# Antibody Fv substitutions against a DUF3343 domain-containing protein

The target is a DUF3343 domain-containing protein from a Clostridiaceae bacterium: MYIAIFQNQNECVKVHSLLTKRGIQSDIIATPRKYLRTGSCSYCLRFHPHNIDRVRQSAKSAGIPILAIYKL

The starting Fv is: VH: EVQLLESGGGLVQPGGSLRLSCAASGFTFSSNMMSWVRQAPGKGLEWVSAIFFGGDVAYYADSVKGRFTISRDNSKNTLYLQMNSLRDEDTAVYYCAKMKHIRGGFATFDWGQGTLVTVSS VL: DIQMTQSPSSLSASVGDRVTITCQASQDVNDRTNWYQQRPGKAPKLLIFEADKLETGVPSRFSGSGSGTDFTFTISSLQPEDIATYYCQQAYRISLTFGQGTKLEIK

Predicted starting complex, target first:
Amino acid sequence: MYIAIFQNQNECVKVHSLLTKRGIQSDIIATPRKYLRTGSCSYCLRFHPHNIDRVRQSAKSAGIPILAIYKL
Amino acid sequence: EVQLLESGGGLVQPGGSLRLSCAASGFTFSSNMMSWVRQAPGKGLEWVSAIFFGGDVAYYADSVKGRFTISRDNSKNTLYLQMNSLRDEDTAVYYCAKMKHIRGGFATFDWGQGTLVTVSS
Amino acid sequence: DIQMTQSPSSLSASVGDRVTITCQASQDVNDRTNWYQQRPGKAPKLLIFEADKLETGVPSRFSGSGSGTDFTFTISSLQPEDIATYYCQQAYRISLTFGQGTKLEIK
């Protein structure tokens, strides 16, 4: 599974909502402590690696930057 | 001081509807996620629903999905819970709660006094 | 929804006893577990967050431990004012589900 880190909770939730509307499986989980950073939200978007391009595309279409993507 | 005051509870028949309100003060309402938590008489706490700052994203427990709707009016500092198709098992004290952002997550931190909903014929 | 299962459902102990309550999550919740105290007729109070961190103003006799799916809450020396029901809650997902509670009574 991959996680995407966003700047704030609103952006994380908006991207998740958009993926749900597009039928792309994802969920919102607490960001693992090792990936928590100053200036990023405490919850992140978890998704299957096969969806990475669709996740990036969806975030871009909403004008929402992804700060980082990590493998879980 | 954070204050949360629930209202709108009462006696209702199964299949009926009821709308709960929660008046909030003592904090910036529009900057906080809010939730409803219920407690059946003599039973434990059950998380019911939560709503994001802007009111456009909401989360529900499986037990209430499709029957309950959480909403908020940030201009009135008020949280709502619309309860439809009520069942006997929905009988509980319903608490309005402010979610606190703590390190790495959320907690349900500030609670109202609760309002009793009784579903019986 | 993530299920949180507490054990035991009720517990009776004497003042000064060490009390232990467990909570099991239906899936991995990392260290994102909160513990609450609810005294009779009162709203719940946060005691422990992030599995093992004490909230401000909470007595040091309360502690928590665990990660993944298995969590433990401990009162090192039970006091009369600790009569309450205790709840775990997962904070890994935004659907902040509670355990069913453990009612603690003094013998």
């Amino acid at each position: 599974m991959y996680i995407a880190i966003f700047q704030n909770q609103n952006e994380c939730v908006k991207v998740h909502s958009l993926l749900t509307k597009r039928g792309i499986q994802s969920d919102i989980i607490a960001t693992p402590r090792k990936y928590l950073r100053t200036g990023s939200c405490s919850y992140c978007l978890r998704f299957h690696p096969h969806n990475i391009d669709r996740v990036r595309q969806s975030a871009k279409s909403a004008g929402i930057p992804i700060l980082a993507i990590y493998k879980l | 001081e954070v204050q949360l005051l629930e209202s709108g509870g009462g006696l209702v028949q199964p299949g009926g509807s009821l709308r709960l309100s929660c008046a909030a003060s003592g904090f910036t309402f529009s900057s906080n996620m809010m939730s409803w938590v219920r407690q059946a008489p003599g039973k434990g706490l059950e998380w019911v629903s939560a709503i994001f700052f802007g009111g456009d994203v909401a989360y529900y427990a499986d037990s209430v999905k499709g029957r309950f709707t959480i909403s908020r009016d940030n201009s009135k500092n008020t949280l709502y819970l619309q309860m439809n198709s009520l069942r006997d098992e929905d009988t509980a004290v319903y608490y309005c709660a402010k979610m606190k952002h703590i390190r790495g997550g959320f907690a349900t931190f500030d609670w109202g006094q609760g309002t009793l909903v009784t579903v019986s014929s | 929804d993530i299920q949180m299962t507490q054990s035991p459902s009720s517990l009776s102990a004497s003042v000064g006893d060490r009390v232990t309550i467990t909570c099991q999550a239906s899936q991995d919740v990392n260290d994102r577990t909160n513990w609450y105290q609810q005294r009779p007729g009162k709203a719940p109070k946060l005691l422990i967050f992030e599995a093992d961190k004490l909230e401000t103003g909470v007595p040091s006799r309360f502690s928590g431990s665990g990660s993944g799916t298995d969590f433990t809450f401990t009162i090192s020396s039970l006091q009369p004012e600790d009569i309450a029901t205790y709840y775990c809650q997962q904070a890994y997902r935004i659907s902040l589900t509670f355990g069913q509670g453990t009612k603690l009574e003094i013998k």

Binder residues carry H: for the heavy chain or L: for the light chain, and target residues have no prefix. Numbering is sequential along each chain and follows no antibody scheme.

The site includes a helical face from Q9 to S17, a strand from D27 to A30, the nearby helical R33, and loops leading to S42 and the strand residue Y43. At the start, CDR-H2 covers the helical face, CDR-H3 meets Y43, and the light chain runs along D27 to R33 while also reaching Y43.

All complexes here are computational models, and every binding outcome is predicted from them rather than measured. Each candidate is built on the baseline, the best design so far, and compared with it.

## L: E to Q at position 50

Changing E to Q at position 50, in CDR-L2, is predicted to impair binding. L:E50 packs against R33 and forms a salt bridge with it. Glutamine keeps the packing and offers a hydrogen bond, but has no charge. That probably matters because the positive L:K53 also lies near R33. The baseline keeps glutamate.

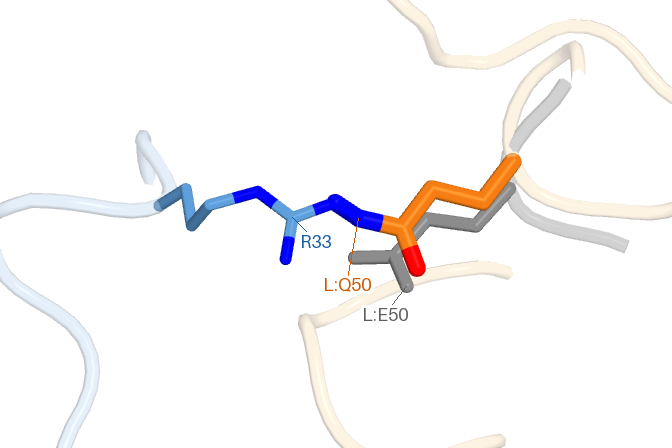
E to Q at light position 50 beside R33, with the old side chain gray, the new one orange and the target blue. These views use one predicted model apiece and draw its polar contacts as dashes; only those that persist from model to model count as bonds in the text.

## H: F to P at position 53 and H to L at position 101

Together, F to P at position 53 in CDR-H2 and H to L at position 101 in CDR-H3 are predicted to boost binding. H:F53 packs on N10, which proline only grazes. H:H101 has little contact beyond a brush with S42, whereas leucine rests against Q9 and Y43.

A nonpolar side chain suits the tyrosine ring, but neither substitution is tested alone, so the credit cannot be divided. Both enter the baseline.

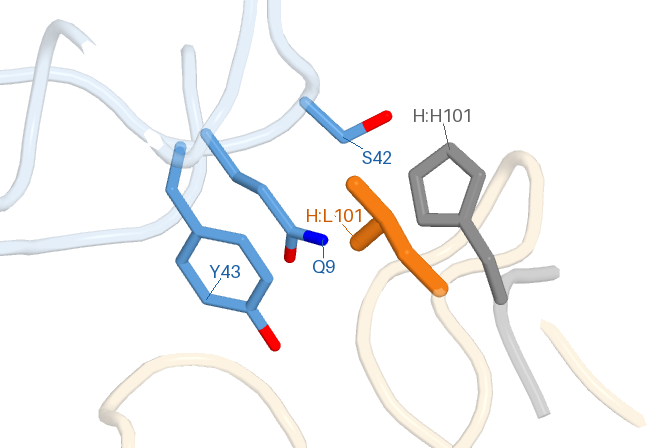
H to L at heavy position 101, with Q9, S42 and Y43.

## L: R to Y at position 32

With R to Y at position 32, in CDR-L1, the candidate scores far below the baseline. Both side chains pack on A30 and hydrogen-bond to the T31 backbone. Tyrosine adds packing on T31, and H:Y59 gains contact with H16.

The losses lie elsewhere: H:F106 leaves Q9, and both H:F106 and L:A91 lose their backbone hydrogen bonds to Y43. The rigid ring may shift how the Fv sits on the target. Arginine stays.

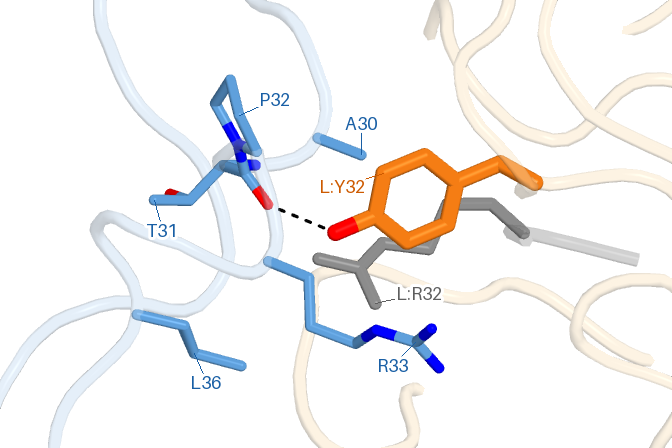
R to Y at light position 32, with A30, T31, P32, R33 and L36.

## L: R to S at position 93

The predicted effect of R to S at position 93, in CDR-L3, is strongly negative. L:R93 forms a salt bridge with D27, although it also sits near the like-charged R46. The serine candidate yields no reliable model of the complex, so its contacts cannot be read. A short, neutral side chain presumably gives up more at D27 than it relieves at R46. The substitution is dropped.

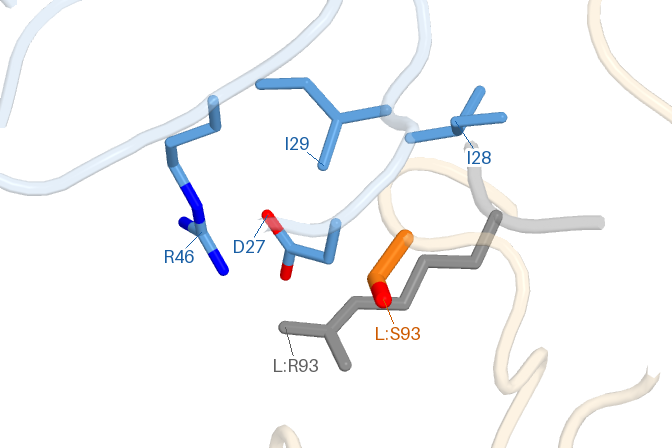
R to S at light position 93, with D27, I28, I29 and R46.

## H: G to L at position 55

Substituting G to L at position 55, in CDR-H2, is predicted to improve binding. Glycine makes no consistent target contact, while leucine packs on K14, whose long hydrocarbon stem can accommodate a nonpolar neighbor.

Other contacts appear too: H:V57 with S17, H:Y59 with H16 and L:Y92 with A30. The gain may therefore reflect a better-seated loop as well as the leucine's own contact. This candidate becomes the baseline.

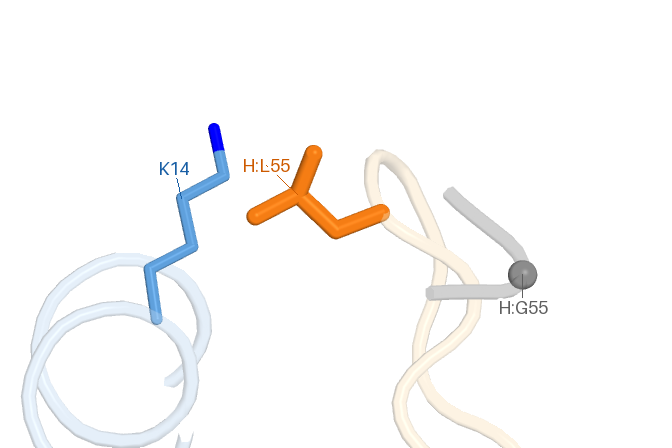
G to L at heavy position 55 near K14, with the old binder laid onto the new pose.

## H: F to V at position 106 and L: Y to K at position 92

Combining F to V at position 106 in CDR-H3 with Y to K at position 92 in CDR-L3 is predicted to diminish binding sharply. Valine retains the packing and backbone hydrogen bond at Y43 but does not reach Q9. Lysine retains the I29 packing and the backbone hydrogen bond with A30, but stops packing on A30.

H:I102 gains a backbone hydrogen bond to S42, which is evidently not enough. Losing two aromatic surfaces plausibly loosens the fit, though each one's share is unknown. Neither substitution is kept.

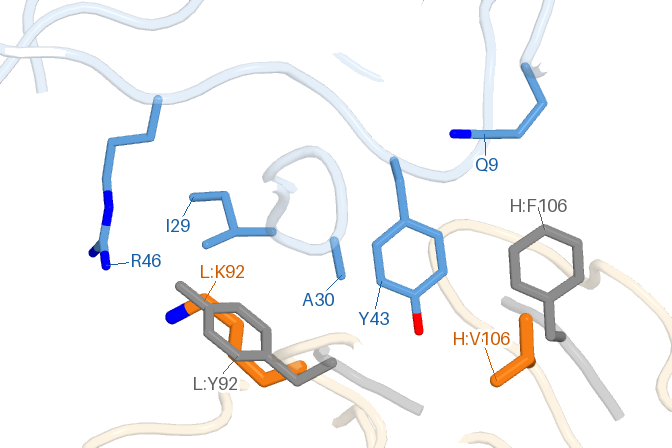
Y to K at light position 92 and F to V at heavy position 106, with Q9, I29, A30, Y43 and R46.

## L: D to V at position 31

The candidate with D to V at position 31, in CDR-L1, scores well below the baseline. L:D31 makes a salt bridge with R33, which valine cannot form, and the altered complex is too uncertain to interpret. Taking an acidic partner away from the arginine is a likely cause. Aspartate remains.

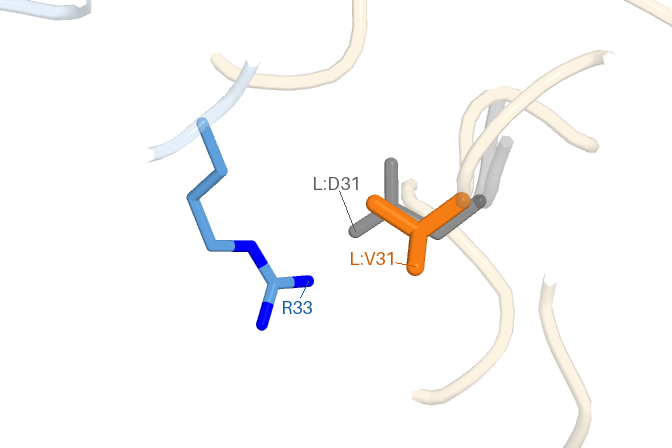
D to V at light position 31, with R33.

## L: I to V at position 94

For I to V at position 94, in CDR-L3, the predicted effect is large and negative. L:I94 packs on both I28 and Y43. Valine, one carbon smaller, touches only I28, which suggests that spanning the two strand residues needs isoleucine's full length. The baseline is unchanged.

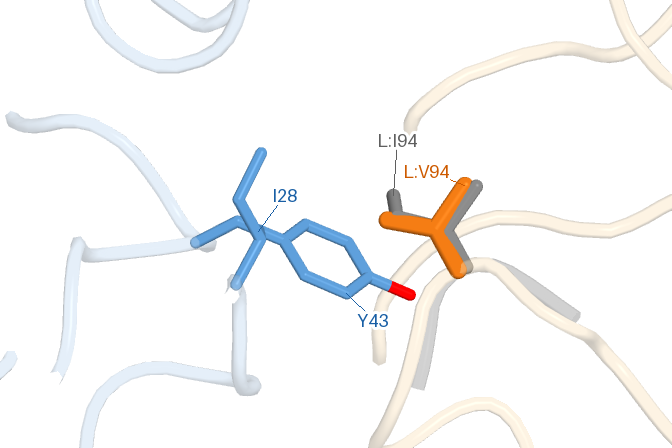
I to V at light position 94, with I28 and Y43.

## L: I to M at position 94

Changing I to M at position 94 is predicted to impair binding severely. Methionine holds neither the I28 nor the Y43 contact steadily, and H:Y59 loses packing on V13. Length and hydrophobicity alone seem insufficient, since a flexible, unbranched chain does not reproduce the fit. Isoleucine is retained.

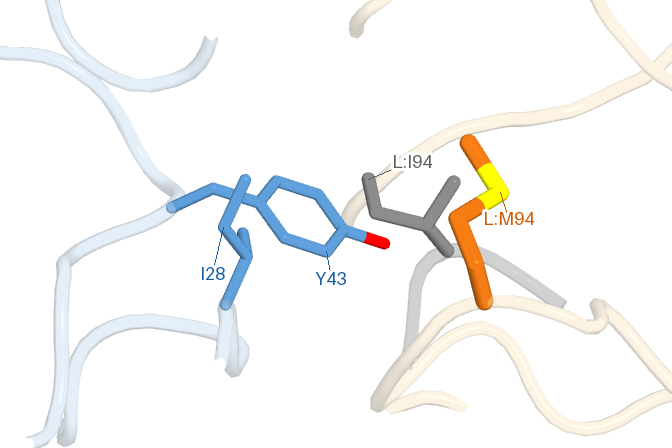
I to M at light position 94, with I28 and Y43.

## H: V to L at position 57 and L: R to Y at position 32

Pairing V to L at position 57 in CDR-H2 with R to Y at position 32 in CDR-L1 scores far below the baseline. In the baseline, H:V57 packs on V13 and S17, and L:R32 engages A30 and T31. The candidate has no dependable modeled pose.

The tyrosine is strongly unfavorable alone in an earlier background and could explain the whole drop, so little can be concluded about the leucine. Both are discarded.

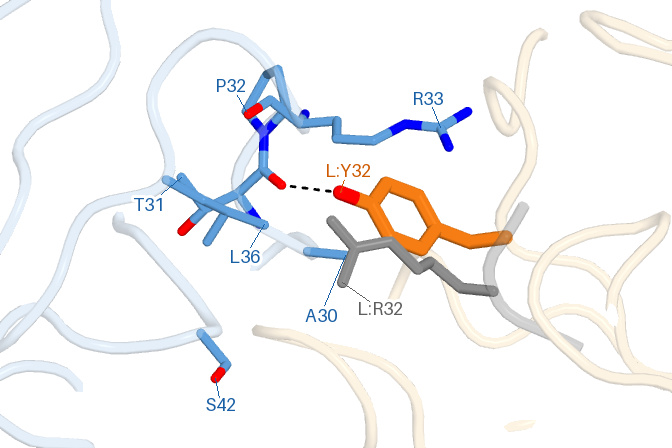
R to Y at light position 32, with A30, T31, P32, R33, L36 and S42.

## H: L to F at position 101

Substituting L to F at position 101, in CDR-H3, is predicted to diminish binding. Both residues pack on Q9, but phenylalanine contacts S42 in place of Y43. The broad, flat ring may fit this space less comfortably than leucine, which stays.

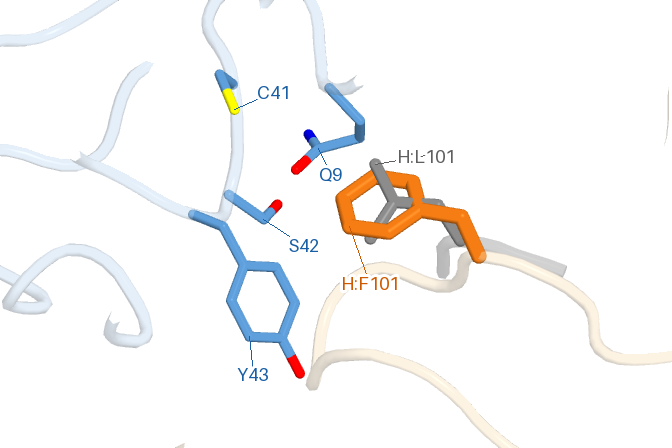
L to F at heavy position 101, with Q9, C41, S42 and Y43.

## H: L to A at position 55

With L to A at position 55, predicted binding is essentially unchanged. Alanine gives up the K14 packing and only skims V13, so the K14 contact appears dispensable. The earlier gain may come mainly from replacing a flexible glycine in CDR-H2. With no advantage to alanine, the baseline keeps leucine.

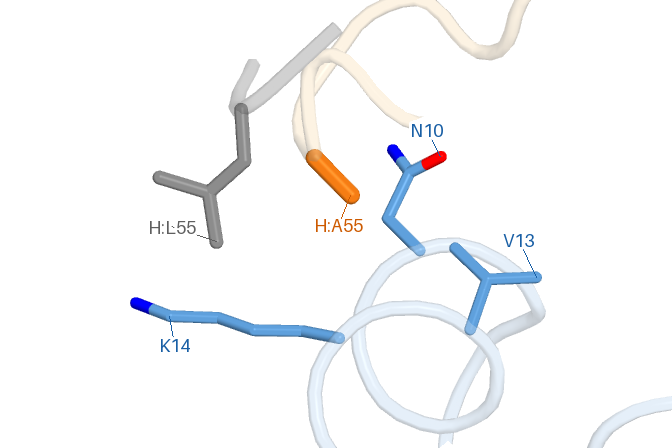
L to A at heavy position 55, with N10, V13 and K14.

## H: F to I at position 106

The predicted effect of F to I at position 106 is negative. Like valine, isoleucine keeps the backbone hydrogen bond and packing at Y43 but misses Q9. Elsewhere, L:E50 gains packing on R33, while L:R32 moves near that same positive residue.

This isolated substitution suggests that the aromatic ring fills the space better than a smaller, branched side chain. Phenylalanine remains.

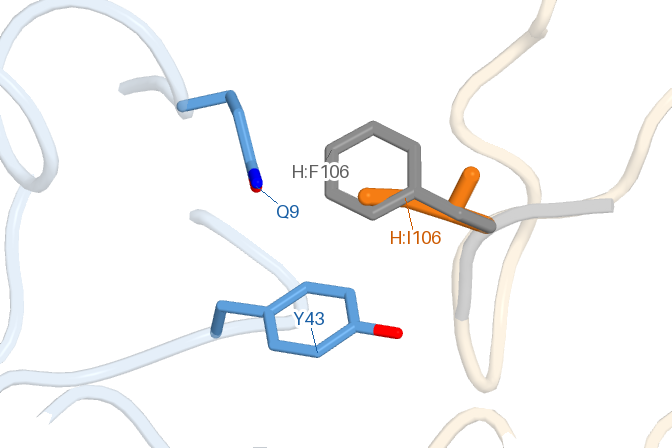
F to I at heavy position 106, with Q9 and Y43.

## L: D to Q at position 31

Changing D to Q at position 31 scores below the baseline. Glutamine packs against R33 but loses the salt bridge. The drop is milder than with valine, perhaps because a polar side chain is a more tolerable neighbor for arginine. Both results point to the value of the negative charge, and aspartate is kept.

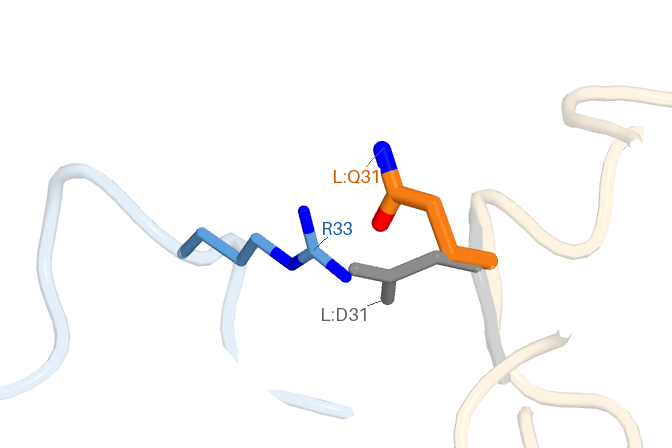
D to Q at light position 31, with R33.

## H: I to Y at position 102

Substituting I to Y at position 102, in CDR-H3, is predicted to boost binding. Isoleucine has only marginal contact with S42. In the candidate, both H:Y102 and H:R103 hydrogen-bond to S42 through their backbones, while H:L101 stops packing on Y43 and L:Y92 stops packing on A30.

The new bonds do not use the tyrosine ring, so it may act indirectly by favoring a different loop shape. The substitution joins the baseline.

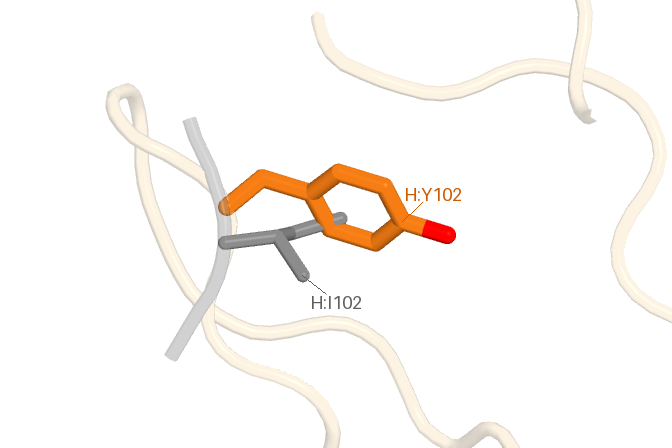
I to Y at heavy position 102, with no target residue close enough to be drawn.

## The resulting design

The best design overall is: VH: EVQLLESGGGLVQPGGSLRLSCAASGFTFSSNMMSWVRQAPGKGLEWVSAIFPGLDVAYYADSVKGRFTISRDNSKNTLYLQMNSLRDEDTAVYYCAKMKLYRGGFATFDWGQGTLVTVSS VL: DIQMTQSPSSLSASVGDRVTITCQASQDVNDRTNWYQQRPGKAPKLLIFEADKLETGVPSRFSGSGSGTDFTFTISSLQPEDIATYYCQQAYRISLTFGQGTKLEIK

It carries H:P53, H:L55, H:L101 and H:Y102, with the light chain unchanged. It scores far above the starting Fv, and its interface is modeled with confidence.

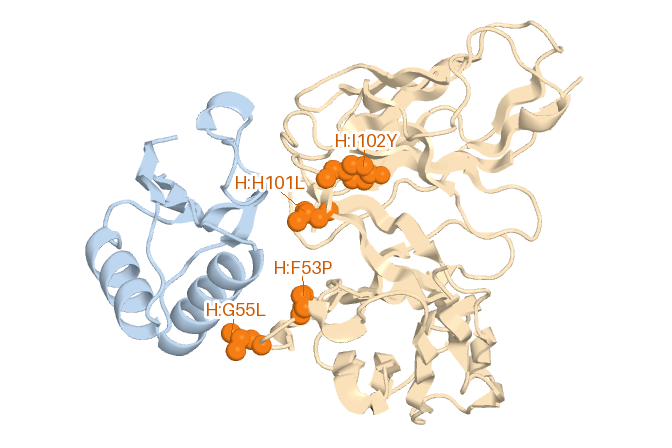
The final complex, with the target pale blue, the binder pale orange and side chains that differ from the start as orange spheres.

## What the target wants from a binder

The predictions favor complementary charges on the light chain: acidic L:D31 and L:E50 for R33, and basic L:R93 for D27. Neutral replacements fare worse at all three positions. They also favor arginine over tyrosine at L:32, beside A30 and T31.

Around Y43, the models favor a precise nonpolar fit, with isoleucine at L:94, phenylalanine at H:106 and leucine rather than phenylalanine at H:101. Backbone hydrogen bonds from H:F106 and L:A91 to Y43, and from L:Y92 to A30, support this region. Tyrosine at H:102 is favored as well, in a loop that bonds to S42 and places H:R103 against L36 and R37.

On the helical face, H:F52, H:V57 and H:Y59 cover V13, S17 and H16, and either leucine or alanine serves at H:55. The predictions argue against returning glycine to that position, removing the salt bridges, or trimming the side chains that pack around Y43.